# A nanobody against monooxygenase YdhR, side chain by side chain

The starting design is a 122-residue nanobody that sits against helices and loops of its target, the monooxygenase YdhR. Every structure and outcome here is computed, and none has been confirmed by experiment.

Target sequence: MAHLLQMDFKMKGPFGDEMAKEFSDLAKSINEEDGFIWKIWTENPEKNEAGGIYLFETKEAAENYLEMHSKRITSFGITDINAKIFNINAPLTHITKGPLKTLQG

Starting nanobody: QWQLVESGGGLVQAGGSLRLSCTASGFTFSVYPMGWYRQTAGNEREWVAFININGGTTYADSVKGRFTISRDNAKNTVYLQMNSLKPEDTAVYYCATVTPFYGPRPGGAKYWGQGTPVTVSS

Numbering runs sequentially along each chain, with no antibody scheme. All three binding loops take part. CDR1 lies along target K12, G13 and P14 and reaches target E18. CDR2 hydrogen-bonds to the target backbone from S75 to G77. CDR3 sets F101 among hydrophobic target residues, while its K110 and Y111 meet target E22.

Each candidate is made from, and compared with, the best design so far, called the reference.

## CDR2 and CDR3

Q: Is the candidate with N52→D and Y102→Q predicted to improve on the starting design?

A: No, it is a large step backward. In the reference, N52 hydrogen-bonds to the backbone of target S75, and Y102 rests on target L26. The candidate has no reliable placement. Aspartate lacks asparagine's hydrogen-bond donor and glutamine offers less hydrophobic surface than tyrosine, so either could be responsible.

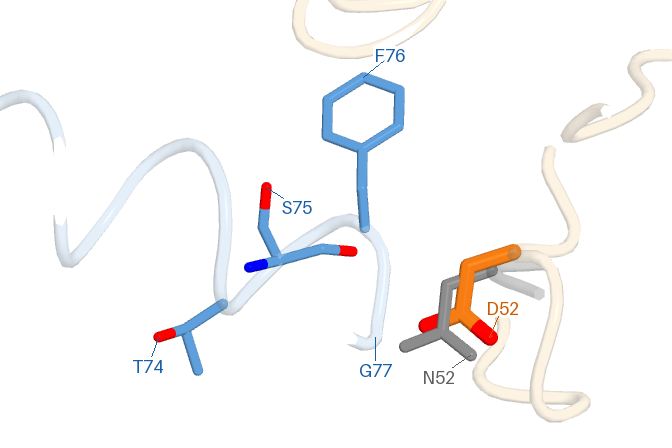
N52→D, with the old side chain gray, the new one orange, and target T74, S75, F76 and G77 blue. Only one of the repeated predictions is pictured each time, with dashes for its possible hydrogen bonds; only those that persist from model to model count as bonds in the text.

Q: With T99→K, would the binder hold the target more firmly?

A: No, the predicted hold is about the same. T99 only grazes target E22 and F76, whereas the longer lysine forms a salt bridge with target D25. Exposed charge pairs compete with water, which may explain why this one brings no clear gain. Threonine stays.

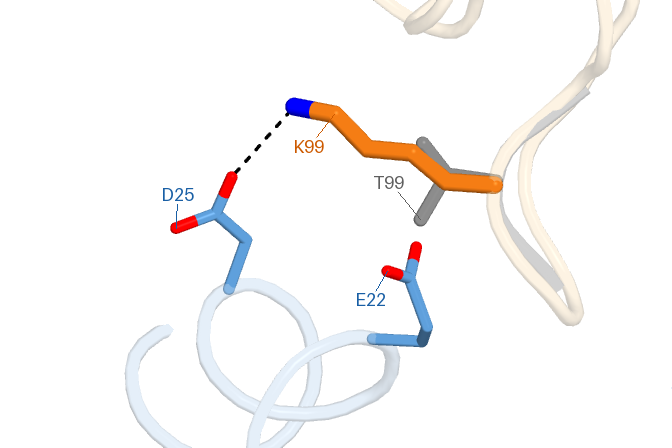
T99→K beside target E22 and D25.

Q: Does binding survive P100→A with Y102→I intact?

A: No, it is predicted to weaken. P100 lies against target F23 and Y102 against target L26, but where their replacements sit is uncertain. A more flexible loop or the missing aromatic ring could be the cause.

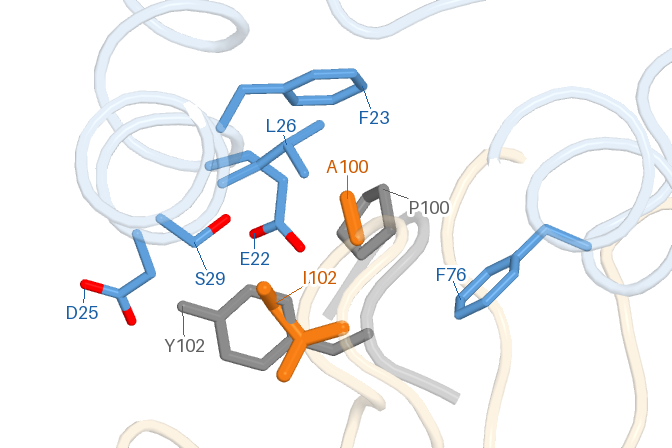
P100→A and Y102→I near target F23, D25, L26 and F76.

## CDR1 and its neighbours

Q: Could V31→F weaken the interaction?

A: Unlikely; it is predicted to strengthen it. Valine touches target K12 and G13, and phenylalanine keeps both while reaching target P14. A flat ring plausibly suits the surface that glycine and proline present. Although binder N54 stops packing against target G77, this candidate becomes the reference.

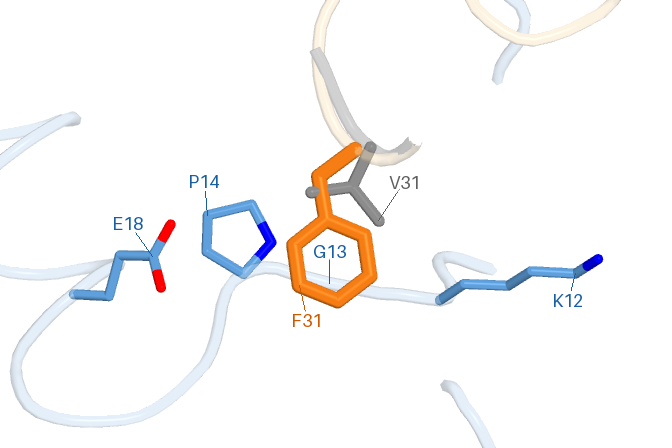
V31→F against target K12, G13, P14 and E18.

Q: Are Y32→P and N54→D together predicted to improve on the new reference?

A: No, they fall far behind, and no dependable pose emerges. Y32 normally packs against target P14 and E22 and hydrogen-bonds to target E18, while N54 bonds to the backbone of target G77. Neither new side chain can donate a hydrogen bond, so both sites may suffer.

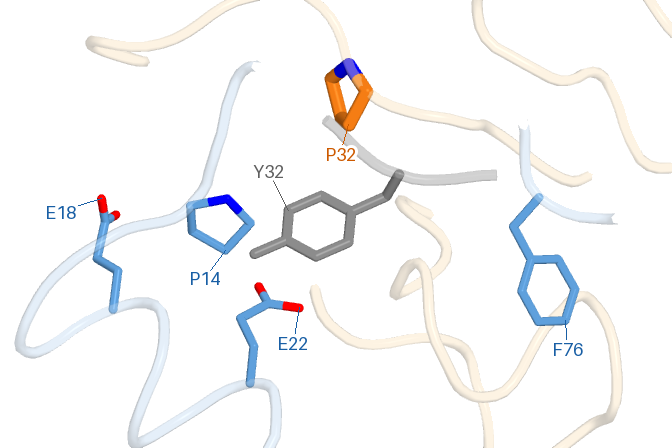
Y32→P among target P14, E18, E22 and F76.

Q: Would F31→N give a firmer hold?

A: No, a looser one is predicted. Where phenylalanine spans target K12, G13 and P14, asparagine touches only the glycine. Packing gained by binder N54 and F101 does not make up the difference, which suggests that broad coverage of this target loop matters.

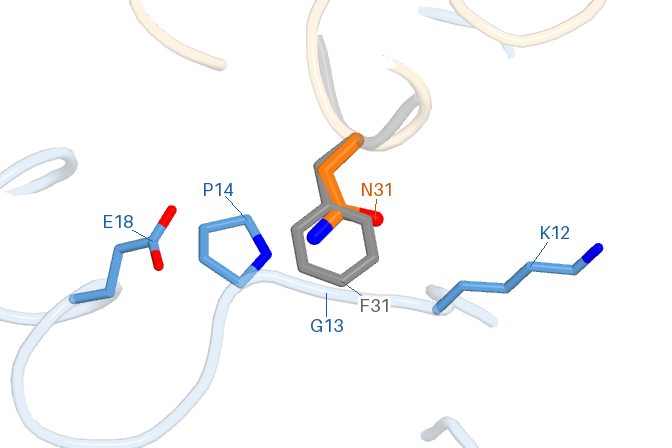
F31→N beside target K12, G13, P14 and E18.

## Around target F76 and E22

Q: Does binding come through P33→L and Y102→L intact?

A: No, predicted binding weakens greatly. In this reference, P33 touches target F76 and Y102 leans on target D25. The candidate cannot be placed with confidence. Leucine at 33 may crowd the target's ring, though the two changes cannot be separated.

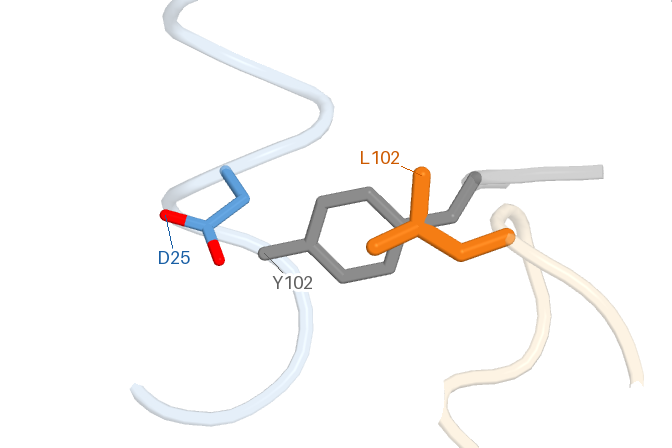
Y102→L next to target D25.

Q: Could P33→L with P100→E weaken the interaction?

A: Yes, the predicted loss is large. Both prolines rest on target F76 in the reference, and without them no trustworthy pose appears. Extra bulk at 33 is again a suspect, as is a negative charge beside a hydrophobic ring.

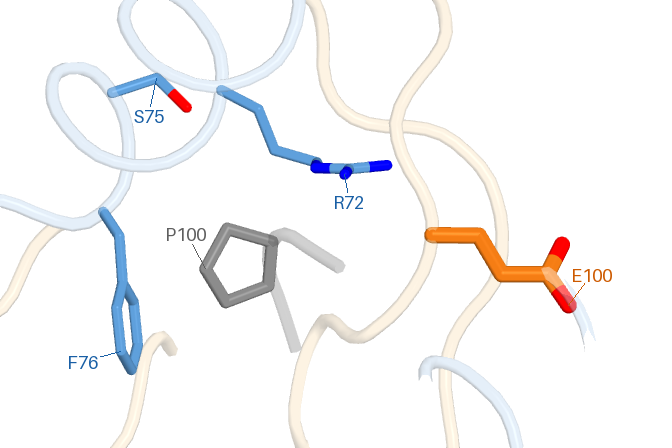
P100→E, laid onto the earlier design's pose, near target R72, S75 and F76.

Q: Is Y32→A with Y111→W predicted to be an improvement?

A: No, it is a major setback, with the binder's position unresolved. Y32 hydrogen-bonds to target E18 and Y111 to target E22. The pair removes both hydroxyls, along with the ring that covers target P14, so several useful contacts are probably at risk together.

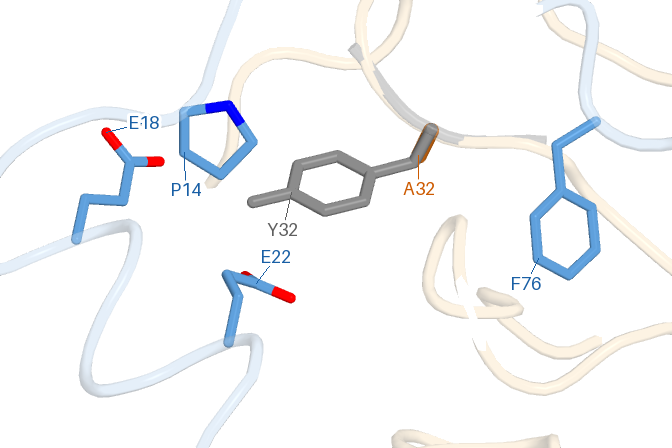
Y32→A with target P14, E18, E22 and F76.

Q: Given P33→M and N52→I, would the binder grip more firmly?

A: No, far less firmly in the prediction, which settles on no clear pose. P33 and N52 both touch target F76. Methionine may be too long for its space, and isoleucine cannot reproduce asparagine's hydrogen bond to the backbone of target S75.

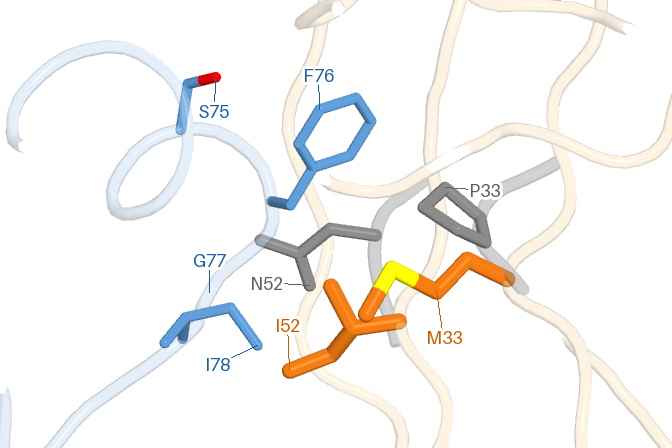
N52→I and P33→M around target S75, F76, G77 and I78.

## CDR3 along the acidic helix

Q: Does binding survive P100→Q intact?

A: Yes, predicted binding is about level. Proline packs against target F76, while glutamine only brushes target L26 and F76, and binder Y102 loses its contact with target D25. The proline's packing therefore seems dispensable, but with no gain the reference stands.

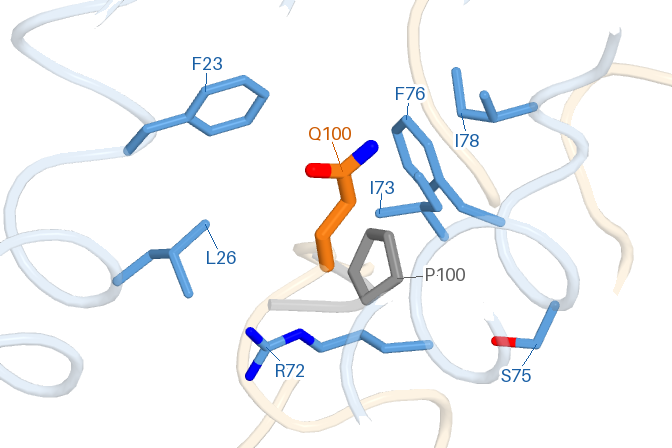
P100→Q near target F23, L26, R72 and F76.

Q: Could Y111→R weaken the interaction?

A: Yes, it is predicted to. Tyrosine both packs against and hydrogen-bonds to target E22. Arginine replaces this with a salt bridge, while binder W2 loses its packing on that glutamate and Y102 on target D25. Matching the charge apparently does not repay the lost aromatic contacts.

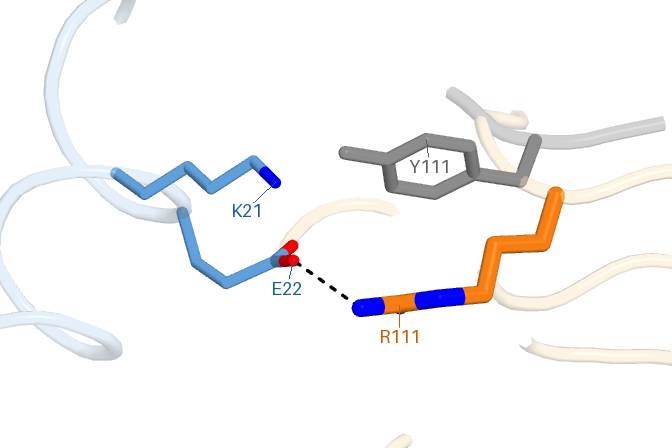
Y111→R facing target K21 and E22.

Q: Is Y102→F predicted to improve on the reference?

A: No, the two are roughly equal. Phenylalanine keeps the contact with target D25 and adds target L26. The hydroxyl appears to contribute little, and the change is not carried forward.

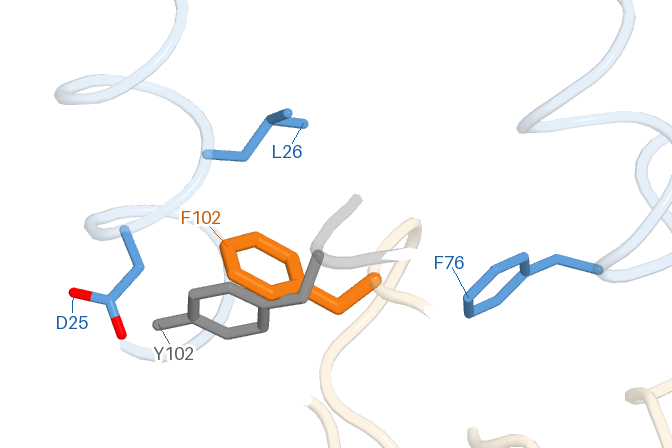
Y102→F beside target D25, L26 and F76.

Q: Would Y102→V with K110→Q tighten the hold?

A: No, the predicted hold is far weaker. K110 forms a salt bridge with target E22 and hydrogen-bonds to the backbone of target K21 and E22, whereas glutamine hardly reaches the glutamate. V102 makes no lasting contact in place of tyrosine's with target D25, and binder Y111 loses its packing too. Either change may drive the decline.

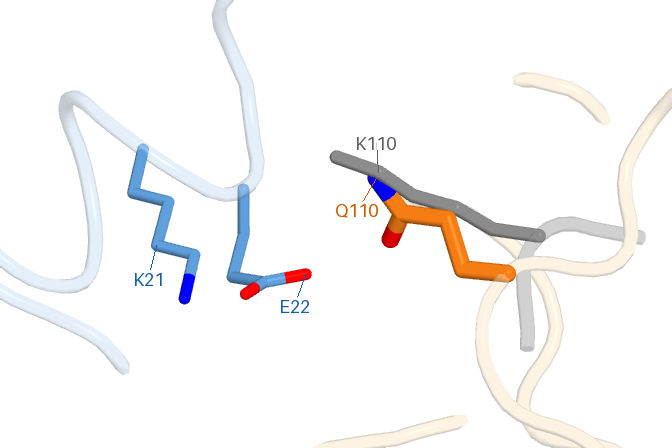
K110→Q opposite target K21 and E22.

## Across the three loops

Q: Does binding remain intact with F31→Y and T99→K?

A: Yes, and it is predicted to improve, so both enter the reference. Y31 covers target K12, G13 and P14 as phenylalanine does. K99 packs against target D25 and forms a salt bridge with it, where threonine has no stable contact, and binder Y102 gains a hydrogen bond to that residue's backbone. Lysine alone is neutral in the starting design and Y31 is untested alone, so neither can claim the gain.

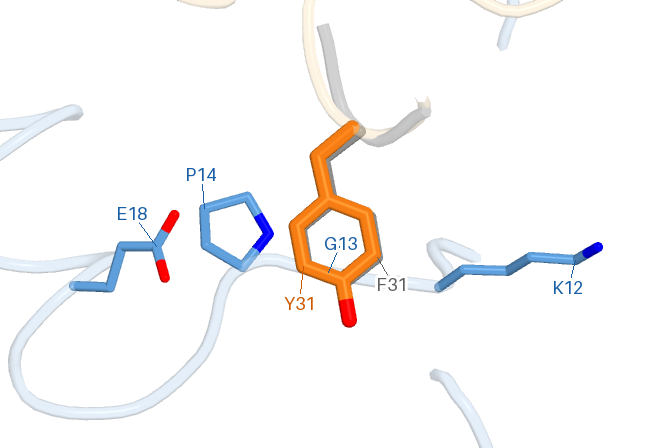
F31→Y against target K12, G13, P14 and E18.

Q: Could Y32→M with N52→M weaken the interaction?

A: Yes, severely, according to the prediction, and the pose becomes uncertain. Methionine is a poor substitute for the polar groups through which Y32 bonds to target E18 and N52 to the backbone of target S75. Losing those bonds is a plausible cause.

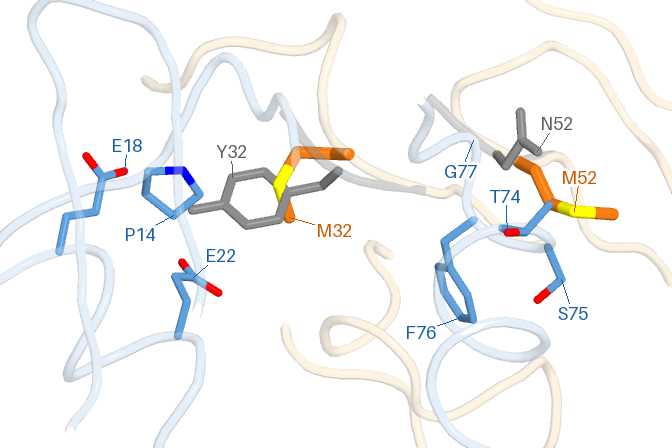
N52→M and Y32→M near target P14, E18, E22, S75 and F76.

Q: Is P33→A with Y102→M predicted to be an improvement?

A: Yes, and both are carried forward. Alanine retains proline's contact with target F76, and binder F50 and V98 gain packing on that ring, perhaps because there is more room. M102 keeps tyrosine's packing on target D25 and L26 without its hydrogen bond. Binder W2 gains target E18, while I53, N54 and F101 shed some packing. The credit belongs to the pair.

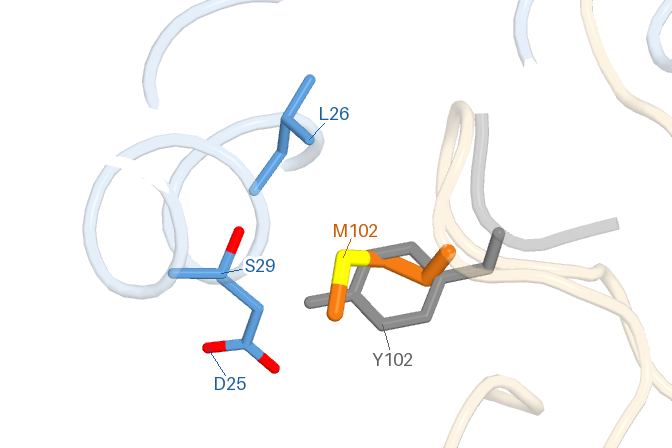
Y102→M alongside target D25, L26 and S29.

Q: With Y31→V and N52→D, would the binder hold on more firmly?

A: No, the predicted hold loosens, and the reference stays. Valine keeps target K12 and G13 but gives up target P14. Aspartate still touches target F76 and G77 but loses the hydrogen bond to the backbone of target S75. Both losses may contribute.

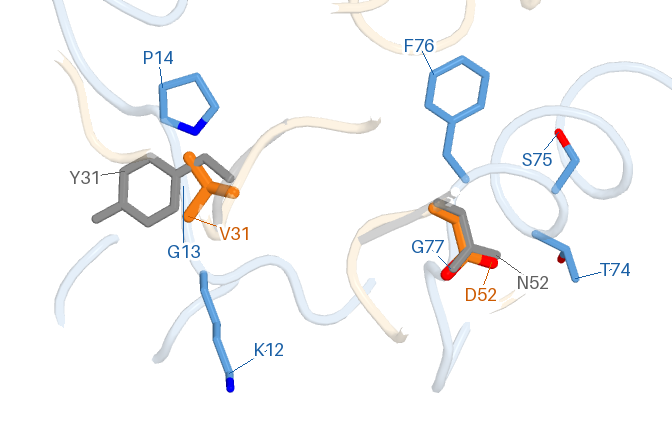
N52→D and Y31→V with target K12, G13, P14, S75, F76 and G77.

## The whole interface

The best design is the candidate that adds P33→A and Y102→M to Y31 and K99. It ranks far above the start, and its interface is predicted with confidence.

Final nanobody: QWQLVESGGGLVQAGGSLRLSCTASGFTFSYYAMGWYRQTAGNEREWVAFININGGTTYADSVKGRFTISRDNAKNTVYLQMNSLKPEDTAVYYCATVKPFMGPRPGGAKYWGQGTPVTVSS

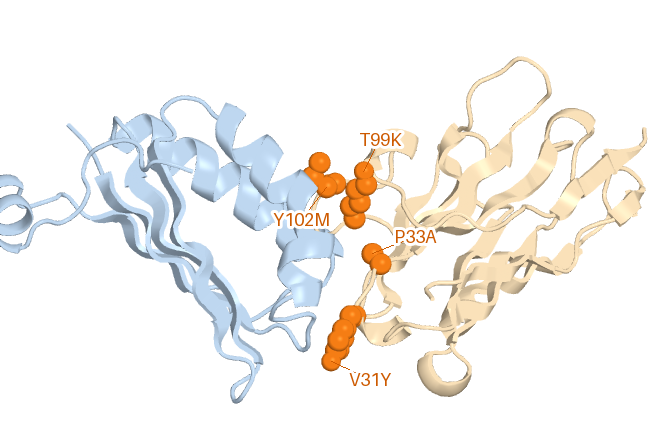
The final complex, with the target pale blue, the binder pale orange, and side chains that differ from the start as orange spheres.

Around target F76, the predictions favor close hydrophobic packing edged by hydrogen bonds. Binder F101 sits among target F9, F23, L26, R72, I73, F76 and I78, although no candidate tests its importance. Position 33 appears to suit compact alanine or proline, since every pair containing leucine or methionine there fares far worse. N52, I53 and N54 bond to the target backbone, and all candidates that replace either asparagine fall behind, always alongside a second change.

In CDR1, they favor an aromatic ring at 31 that reaches target P14, over the smaller valine or asparagine. They also favor keeping Y32 for its packing and its bond to target E18, again on evidence from paired changes.

Along the acidic helix, they favor K110 and Y111 at target E22, with K99 at target D25 as part of a successful pair. Position 100 tolerates glutamine, and 102 accommodates tyrosine, phenylalanine or methionine, all able to lie across target D25 and L26. The trade to avoid is giving up aromatic packing for charge: here, a new salt bridge alone is not enough to improve predicted binding.